Variants of an antibody Fv against a DUF6318 domain-containing protein

The starting design is an antibody Fv that lies along a helical stretch of its target, a DUF6318 domain-containing protein from Micrococcaceae, and reaches across to the neighbouring strands. All structures and changes in binding described here are computed, and none has been checked by measurement. Residues are numbered sequentially along each chain.

Target sequence: MPEAAKEKSIEGLKAFVPYYYELLAYTLNTDDSKPVRKVTHADCDVCFEEFINTADGNKVAGSWITGADFETSITRAIVDGKSGVVLFTLMQGQMLVYSSTGTQYASFEASSKPLPGSMLLLYDNGWKVQSIETEEES

Starting design: VH: EVQLVQSGAEVKKPGSSVKVSCKASGYTFTLTITHWVRQAPGQGLEWIGEIAHYMGMAKYNQKFKDRATLTVDKSTSTAYMELSSLRSEDTAVYYCARKNTHDPSGGFGVWGQGTLVTVSS VL: DIQMTQSPSSVSASVGDRVTITCKASQSIYDWFAWYQQKPGKSPKLLIYKASILQSGVPSRFSDSGSGTDFTLTISSLQPEDFATYFCQQSLSKPWTFGGGTKVEIK

Backbone model:
């Protein structure tokens, strides 16, 4: 974790969010959800359903993902007490999904343009992600 | 109360396409993956695929991969299933569903009311 | 794909009878397994998930035993409202697959 990301500040949020997406990519690419779980609030349904539990399920089934890569660009970060709100754009790399026998059964094309998103965070001995949302293209 | 409301029944000609909608209401936004399942008359259940709302990743049963398209409109909390090149054997009730928990071992605790698609010549 | 083989295809029973339905997976699915009830013209209703956990609102006369490959749904005392078709489902490997169904008919 970058040292700046540990601070309860706007600068801390701006460092934390890209780091969190690196953990999400690591989780999908390796089926190891332990690092991202440490910084994920229990209320983050997107974090669990689409990333953590996907990776855990893949590990048990013997299936895997390749190519998970996320690039974020922060547009605004706000700290209000223990809460953080971050607005950003996201570019998502191509991902390929394989069955335990090596058959490719899903793919996701790389993003053609940045997609807007937001993240709610809670500071509780470090930042933890409480929710992630994204918007359709304008 | 968690509800999934689907679009109405459709009658289609062979070779055409159908697009079924599934709108979430109540507290369904906490679960972010929509699944699609169909049931031919008097038959069992067949999983078509799923769409992850945040990542936009669709995963398909290989049987439907070339004809099915799953999409989501986040602004209206609506998922869509489009099936192309329709044949008579595609006549079925099409359901959307969401899991009752984000735990991987969860089951489909929330179902839409079903959309009958009839493909006839 | 993981095949789910369900038996019997139908059963006739009286109110108060104990009814058992079996489901076999073609490979171990651990406890990543669910049972559904479906009445004519209705959507499926989740009964049991994670092989053993009753969904909220499901009567305690419904239970499951088994893990791995062999699962048994038990209705300990059949009630008139239990007339329905029952499906099993695995959620370990995609495509997720269902058993062929068991129709429970009240005599």

Heavy-chain T32 and I33 in CDR-H1 sit over target V46, E49 and E50. In CDR-H2, heavy-chain H53, Y54 and M55 make backbone hydrogen bonds with target E50, while heavy-chain M57 rests against target M95, V97 and F108. CDR-H3 meets target F48 and N53, and light-chain Y30, W32 and L92 gather around target V60.

1. In the variant with H to K at heavy-chain position 102, recognition of the target is predicted to be better. The CDR-H3 histidine lies against target F48 and makes a backbone hydrogen bond with N53. Lysine keeps both contacts and adds a salt bridge to target D45 and a hydrogen bond to the backbone of A42. A long, positively charged side chain seems well matched to this acidic spot, and the variant becomes the parent sequence, on which further mutations are made.

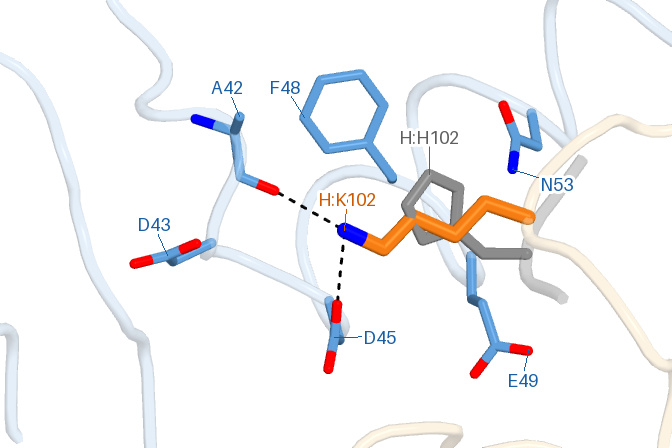
H to K at heavy-chain position 102, with the old side chain gray, the new one orange, and target residues including A42, D45, F48 and N53 blue. These views use one predicted model apiece and draw its polar contacts as dashes; the text goes by what most predictions agree on, which may be fewer bonds.

2. For Y to V at heavy-chain position 54, the computed verdict on binding is strongly favorable. The CDR-H2 tyrosine hydrogen bonds to target Y21 and touches V46, F51 and the strand from I132 to T134. Valine gives up most of this, but stays against V46, keeps the backbone hydrogen bond with E50 and adds one with T134. Heavy-chain L31, I33 and M55 also gain contacts, suggesting that the smaller side chain lets the loops settle more closely. The valine is carried forward.

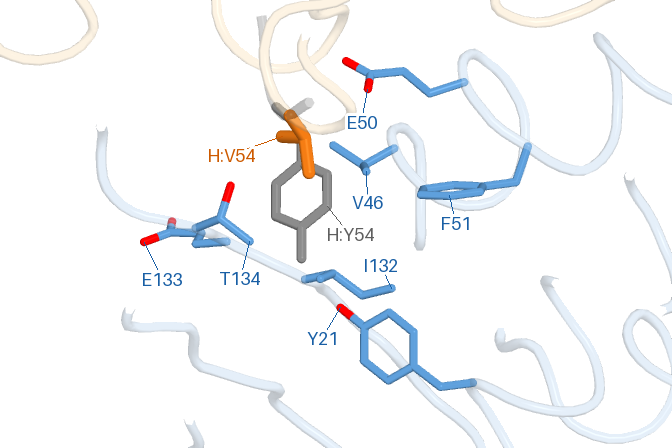
Y to V at heavy-chain position 54, beside target Y21, V46, E50, F51 and T134.

3. With L to E at heavy-chain position 31 and D to P at heavy-chain position 103, predicted binding is far worse. In the parent sequence, the leucine leans on target D45 and E49, and the aspartate only grazes N53. The variant cannot be placed reliably on the target. Glutamate could be repelled by those acids, and proline could distort CDR-H3, but their effects cannot be separated.

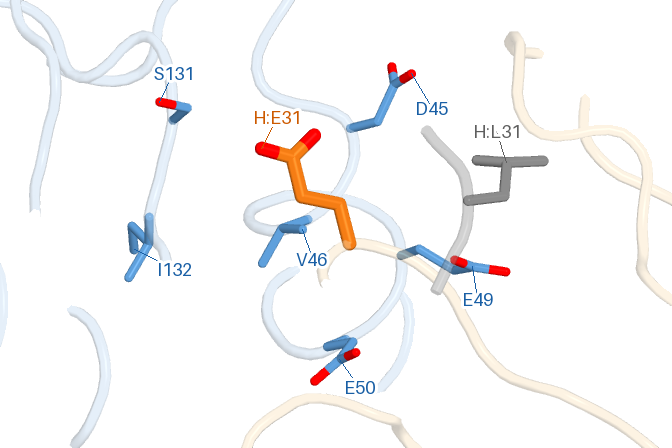
L to E at heavy-chain position 31, laid onto the earlier design's pose near target D45, V46, E49 and E50.

4. Introduced into the parent sequence, P to H at heavy-chain position 104 is expected to loosen binding considerably. The proline fits against target N53, whereas histidine only brushes N53 and D56. Over in CDR-H1, heavy-chain T32 loses its hydrogen bonds with target E49 and E50, and heavy-chain L31 leaves E49. Proline may hold CDR-H3 in a shape that helps seat the neighbouring loop too.

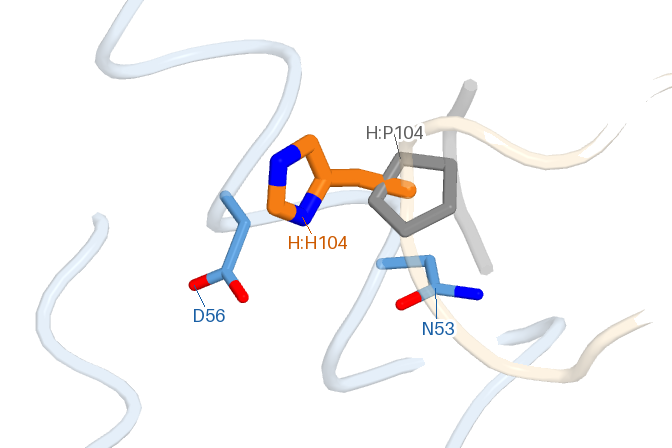
P to H at heavy-chain position 104, with target N53 and D56.

5. After A to H at heavy-chain position 58 and W to M at light-chain position 32, the complex is predicted to form much less readily. The alanine lies at the fringe of target A106 and S107, while the CDR-L1 tryptophan covers target G57 and V60. No dependable pose emerges for the variant. Losing a broad ring over the glycine is a plausible cost, though crowding by the histidine could also contribute.

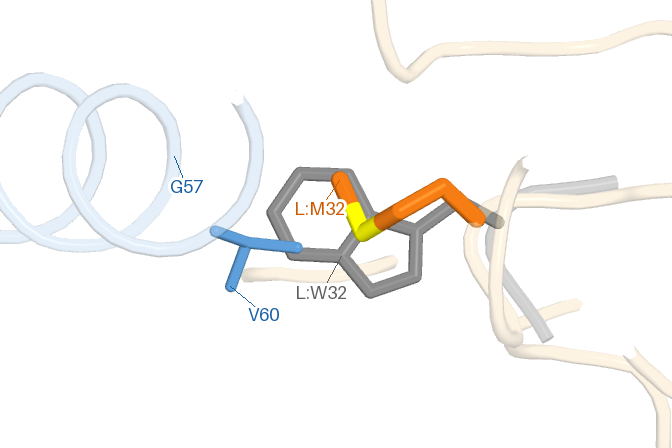
W to M at light-chain position 32, with target G57 and V60.

6. In the variant with T to N at heavy-chain position 32, modelled recognition is much poorer. Threonine touches target V46 and hydrogen bonds to E50. Asparagine loses those interactions and hydrogen bonds to E49, lying against both glutamates. Heavy-chain T30 and L31 also lose their contacts with target D45, and L31 with E49, so in this parent sequence the mutation appears to displace the adjoining part of CDR-H1.

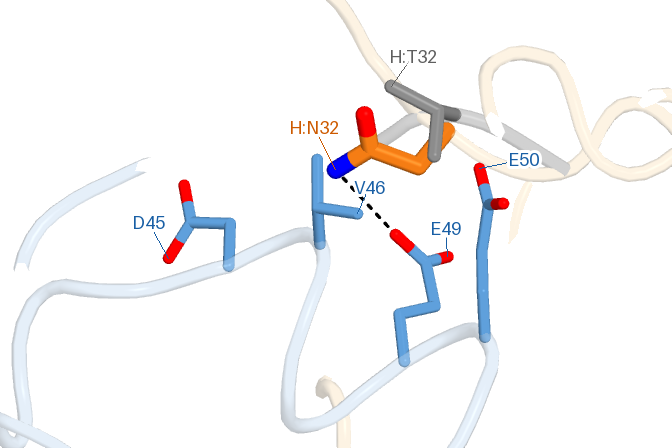
T to N at heavy-chain position 32, near target D45, V46, E49 and E50.

7. For K to Y at heavy-chain position 102, the binding prediction is strongly unfavorable. Lysine ties CDR-H3 to target A42 and D45, and the tyrosine variant has no trustworthy placement. A neutral ring cannot replace the salt bridge. Since histidine also fares worse than lysine, a flexible side chain with a full positive charge is probably what matters.

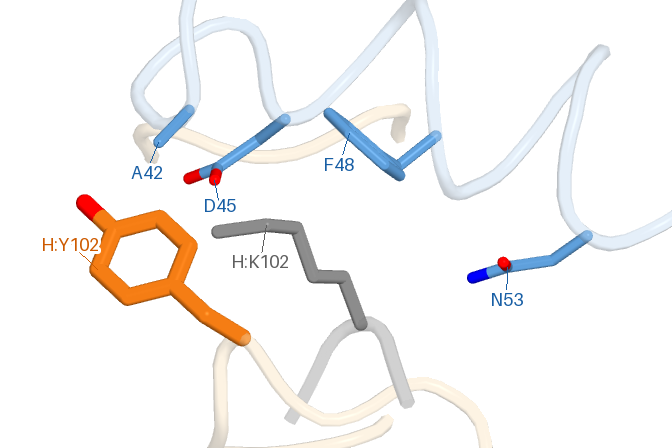
K to Y at heavy-chain position 102, laid onto the earlier design's pose beside target A42, D45, F48 and N53.

8. With T to S at heavy-chain position 101, computed binding is worse. Neither side chain makes a steady contact with the target, although heavy-chain K59 loses touch with target A106. The local contacts do not explain this result.

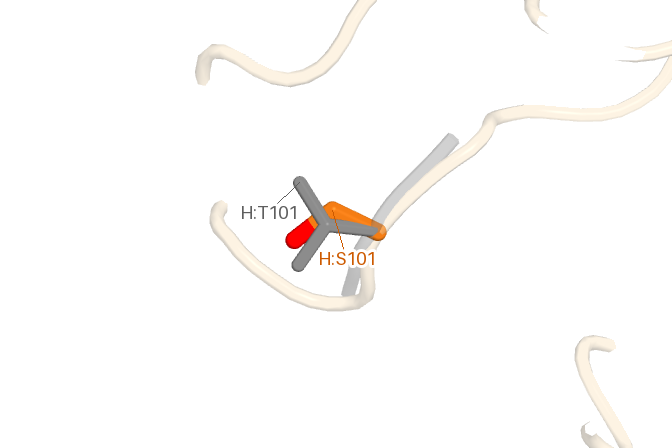
T to S at heavy-chain position 101, with no target residue close enough to be drawn.

9. Built into the parent sequence together, T to V at heavy-chain position 32 and G to R at heavy-chain position 56 are predicted to loosen binding. Valine lies against the helix but lacks threonine's hydrogen bonds with target E49 and E50, and heavy-chain T30 and L31 again lose contacts. Where the glycine scarcely reaches target F108, arginine contacts F108 and E136 and hydrogen bonds to the backbone of E135. These additions may fail to offset the CDR-H1 losses, but neither mutation is tested alone.

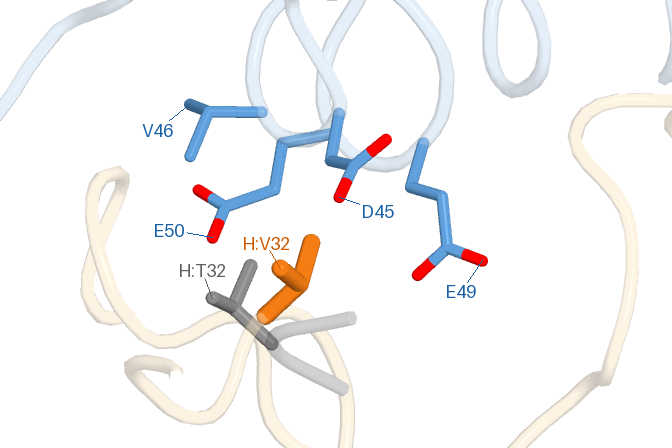
T to V at heavy-chain position 32, beside target D45, V46, E49 and E50.

10. After T to V at heavy-chain position 32 and W to Y at light-chain position 32, the complex is expected to form far less readily. The same CDR-H1 hydrogen bonds and neighbouring contacts disappear. On the light chain, tyrosine still reaches target V60 but no longer covers G57. Both variants that replace this tryptophan fare badly, which hints that its large ring is useful, although each carries another mutation.

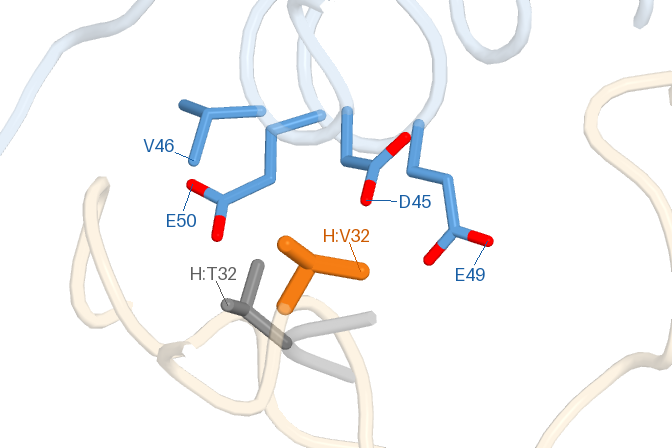
T to V at heavy-chain position 32, with target D45, V46, E49 and E50 drawn around it.

11. In the variant with H to R at heavy-chain position 53 and K to H at light-chain position 94, predicted recognition is better. The arginine retains the backbone hydrogen bond with target E50 and adds a salt bridge to E133. In CDR-L3, histidine keeps lysine's contact with target Y105 and adds a hydrogen bond to it. Heavy-chain L31, I33 and V54 give up some contact with the helix, but the new polar interactions apparently outweigh that. The credit cannot be divided, and both mutations enter the parent sequence.

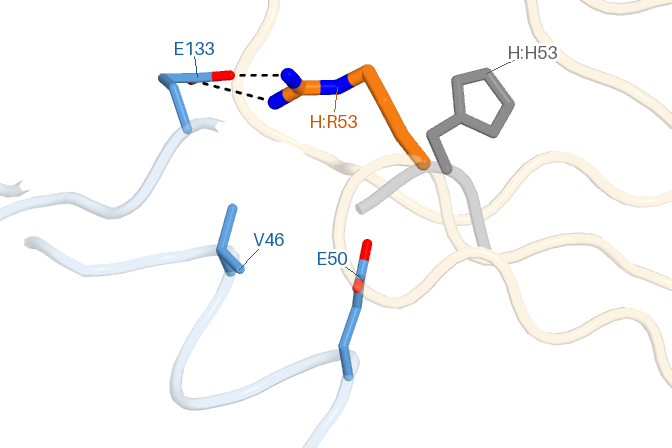
H to R at heavy-chain position 53, with target V46, E50 and E133.

12. For M to R at heavy-chain position 55, the computed verdict is strongly unfavorable. Methionine nestles against target E50, F51 and M95 and makes a backbone hydrogen bond with Q92. Arginine stays with E50 and F51 but loses M95 and Q92. Heavy-chain K59 also leaves target A106, and light-chain H94 loses its hydrogen bond to target Y105. Despite the nearby acid, this site seems too hydrophobic for a charged group.

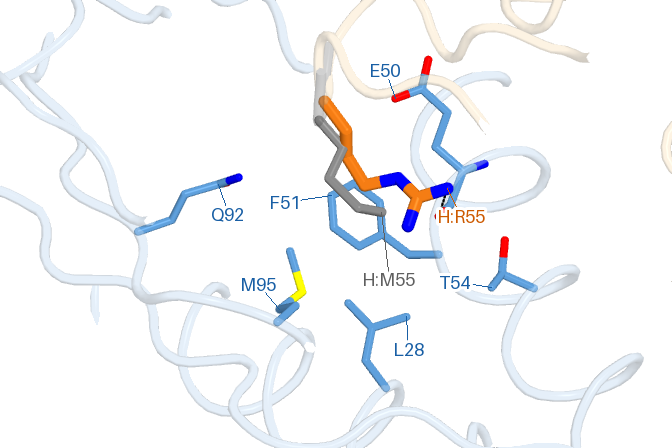
M to R at heavy-chain position 55, among target L28, E50, F51, T54, Q92 and M95.

13. With T to Y at heavy-chain position 32, binding is predicted to be far worse. Threonine sits close against target V46 and E50, with a backbone hydrogen bond to E49. The variant's position on the target is uncertain, so its contacts cannot be read, but an aromatic ring is probably too bulky for the space.

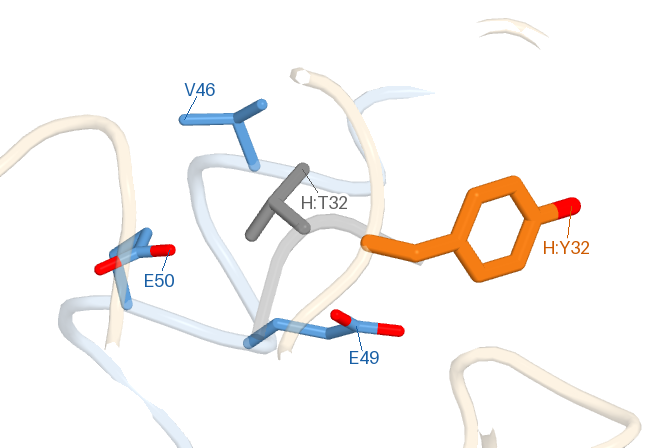
T to Y at heavy-chain position 32, next to target V46, E49 and E50.

14. Placed in the parent sequence, V to D at heavy-chain position 54 greatly weakens modelled binding. Aspartate keeps valine's contacts and even adds hydrogen bonds to target T134. However, it puts a negative charge beside target E50, and heavy-chain R53 loses its salt bridge to target E133. The electrostatic penalty likely exceeds what the hydrogen bonds return.

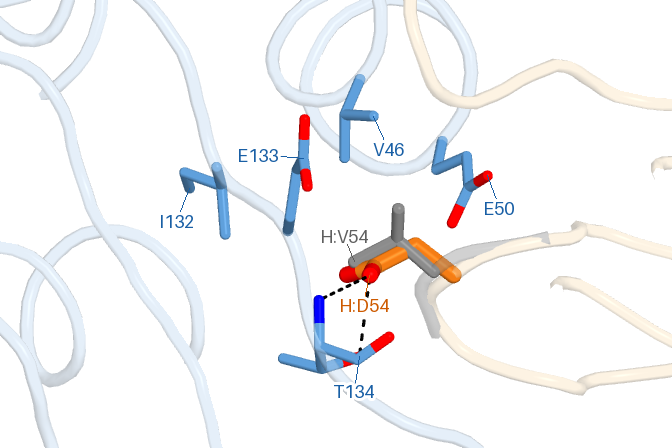
V to D at heavy-chain position 54, near target V46, E50, E133 and T134.

15. After T to N at heavy-chain position 32, now alongside heavy-chain R53 and light-chain H94, the complex is predicted to form more readily. Asparagine fits against target V46, E49 and E50, without threonine's backbone hydrogen bond to E49. Heavy-chain T101 gains contact with target E49 and heavy-chain P104 with target D56 and G57, while heavy-chain K102 loses its backbone hydrogen bond with target N53. The same mutation fares badly in variant 6. Here the threonine already lacks its hydrogen bond to E50, so replacing it may cost less. The asparagine joins the parent sequence.

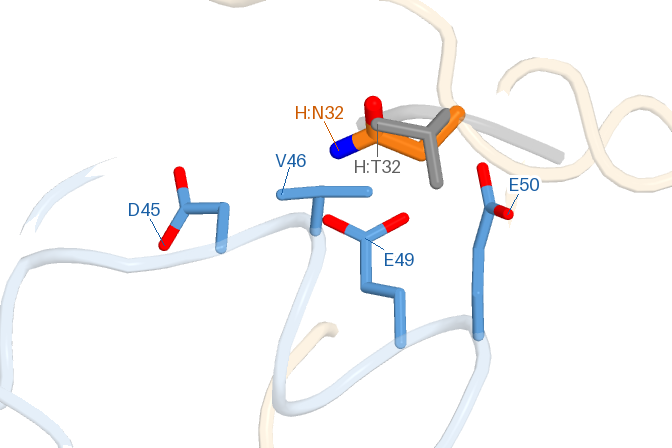
T to N at heavy-chain position 32, shown with target D45, V46, E49 and E50.

16. For V to S at heavy-chain position 54, the predicted effect on binding is strongly unfavorable. Like valine, serine touches target V46 and makes backbone hydrogen bonds with E50 and T134. Heavy-chain N32, K74 and K102 gain contacts, but heavy-chain I33 loses target E50, and heavy-chain M55 loses target Q92 and M95. Valine's compact hydrophobic branch may help position these neighbours in a way that serine cannot.

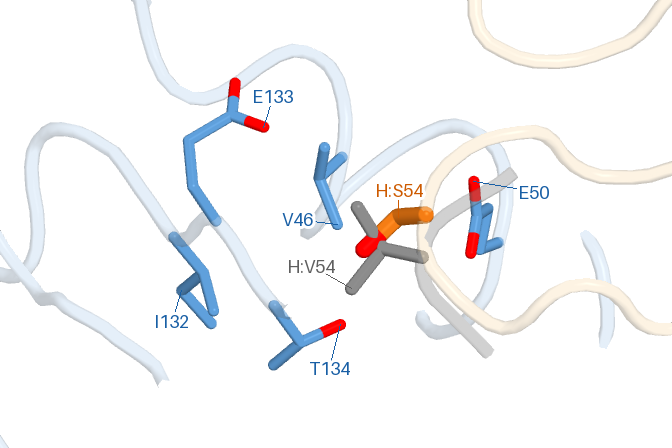
V to S at heavy-chain position 54, beside target V46, E50, E133 and T134.

The best design overall is variant 15, which is predicted to bind far better than the start. Its heavy-chain mutations are T to N at position 32, H to R at position 53, Y to V at position 54 and H to K at position 102, and its light-chain mutation is K to H at position 94.

Final design: VH: EVQLVQSGAEVKKPGSSVKVSCKASGYTFTLNITHWVRQAPGQGLEWIGEIARVMGMAKYNQKFKDRATLTVDKSTSTAYMELSSLRSEDTAVYYCARKNTKDPSGGFGVWGQGTLVTVSS VL: DIQMTQSPSSVSASVGDRVTITCKASQSIYDWFAWYQQKPGKSPKLLIYKASILQSGVPSRFSDSGSGTDFTLTISSLQPEDFATYFCQQSLSHPWTFGGGTKVEIK

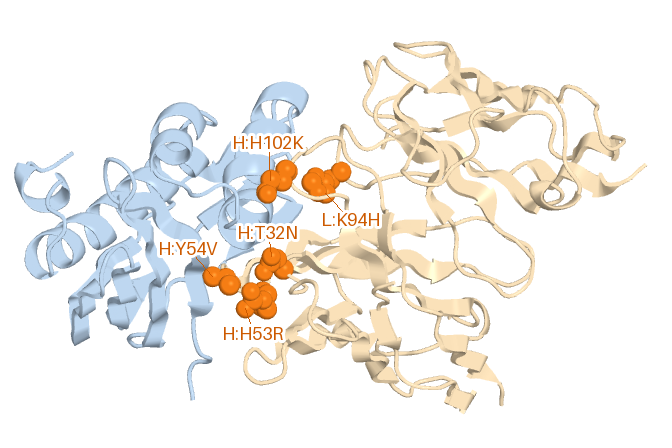
The whole final complex, with the target pale blue, the binder pale orange and the side chains that differ from the start as orange spheres.

The predictions favor a binder that grips target E50 through the CDR-H2 backbone and meets the surrounding acids with well-placed positive charges. In the final model, heavy-chain K102, R98 and R53 pair with target D45, E49 and E133 respectively, though only the lysine is tested on its own. Heavy-chain position 54 does best with a small hydrophobic side chain, position 55 with methionine against target F51 and M95, position 101 with threonine and position 104 with proline. Heavy-chain position 32 suits a compact polar residue, with the choice of threonine or asparagine depending on the rest of the sequence. The favored design also has light-chain W32 over target G57 and V60, and light-chain H94 at target Y105, both on the evidence of paired mutations.

On the heavy chain, the predictions argue against tyrosine at positions 32, 54 and 102, against aspartate or serine at position 54, and probably against new acids facing the acidic helix. They also disfavor arginine at position 55, so positive charge appears to help where it can reach a target acid without displacing hydrophobic packing.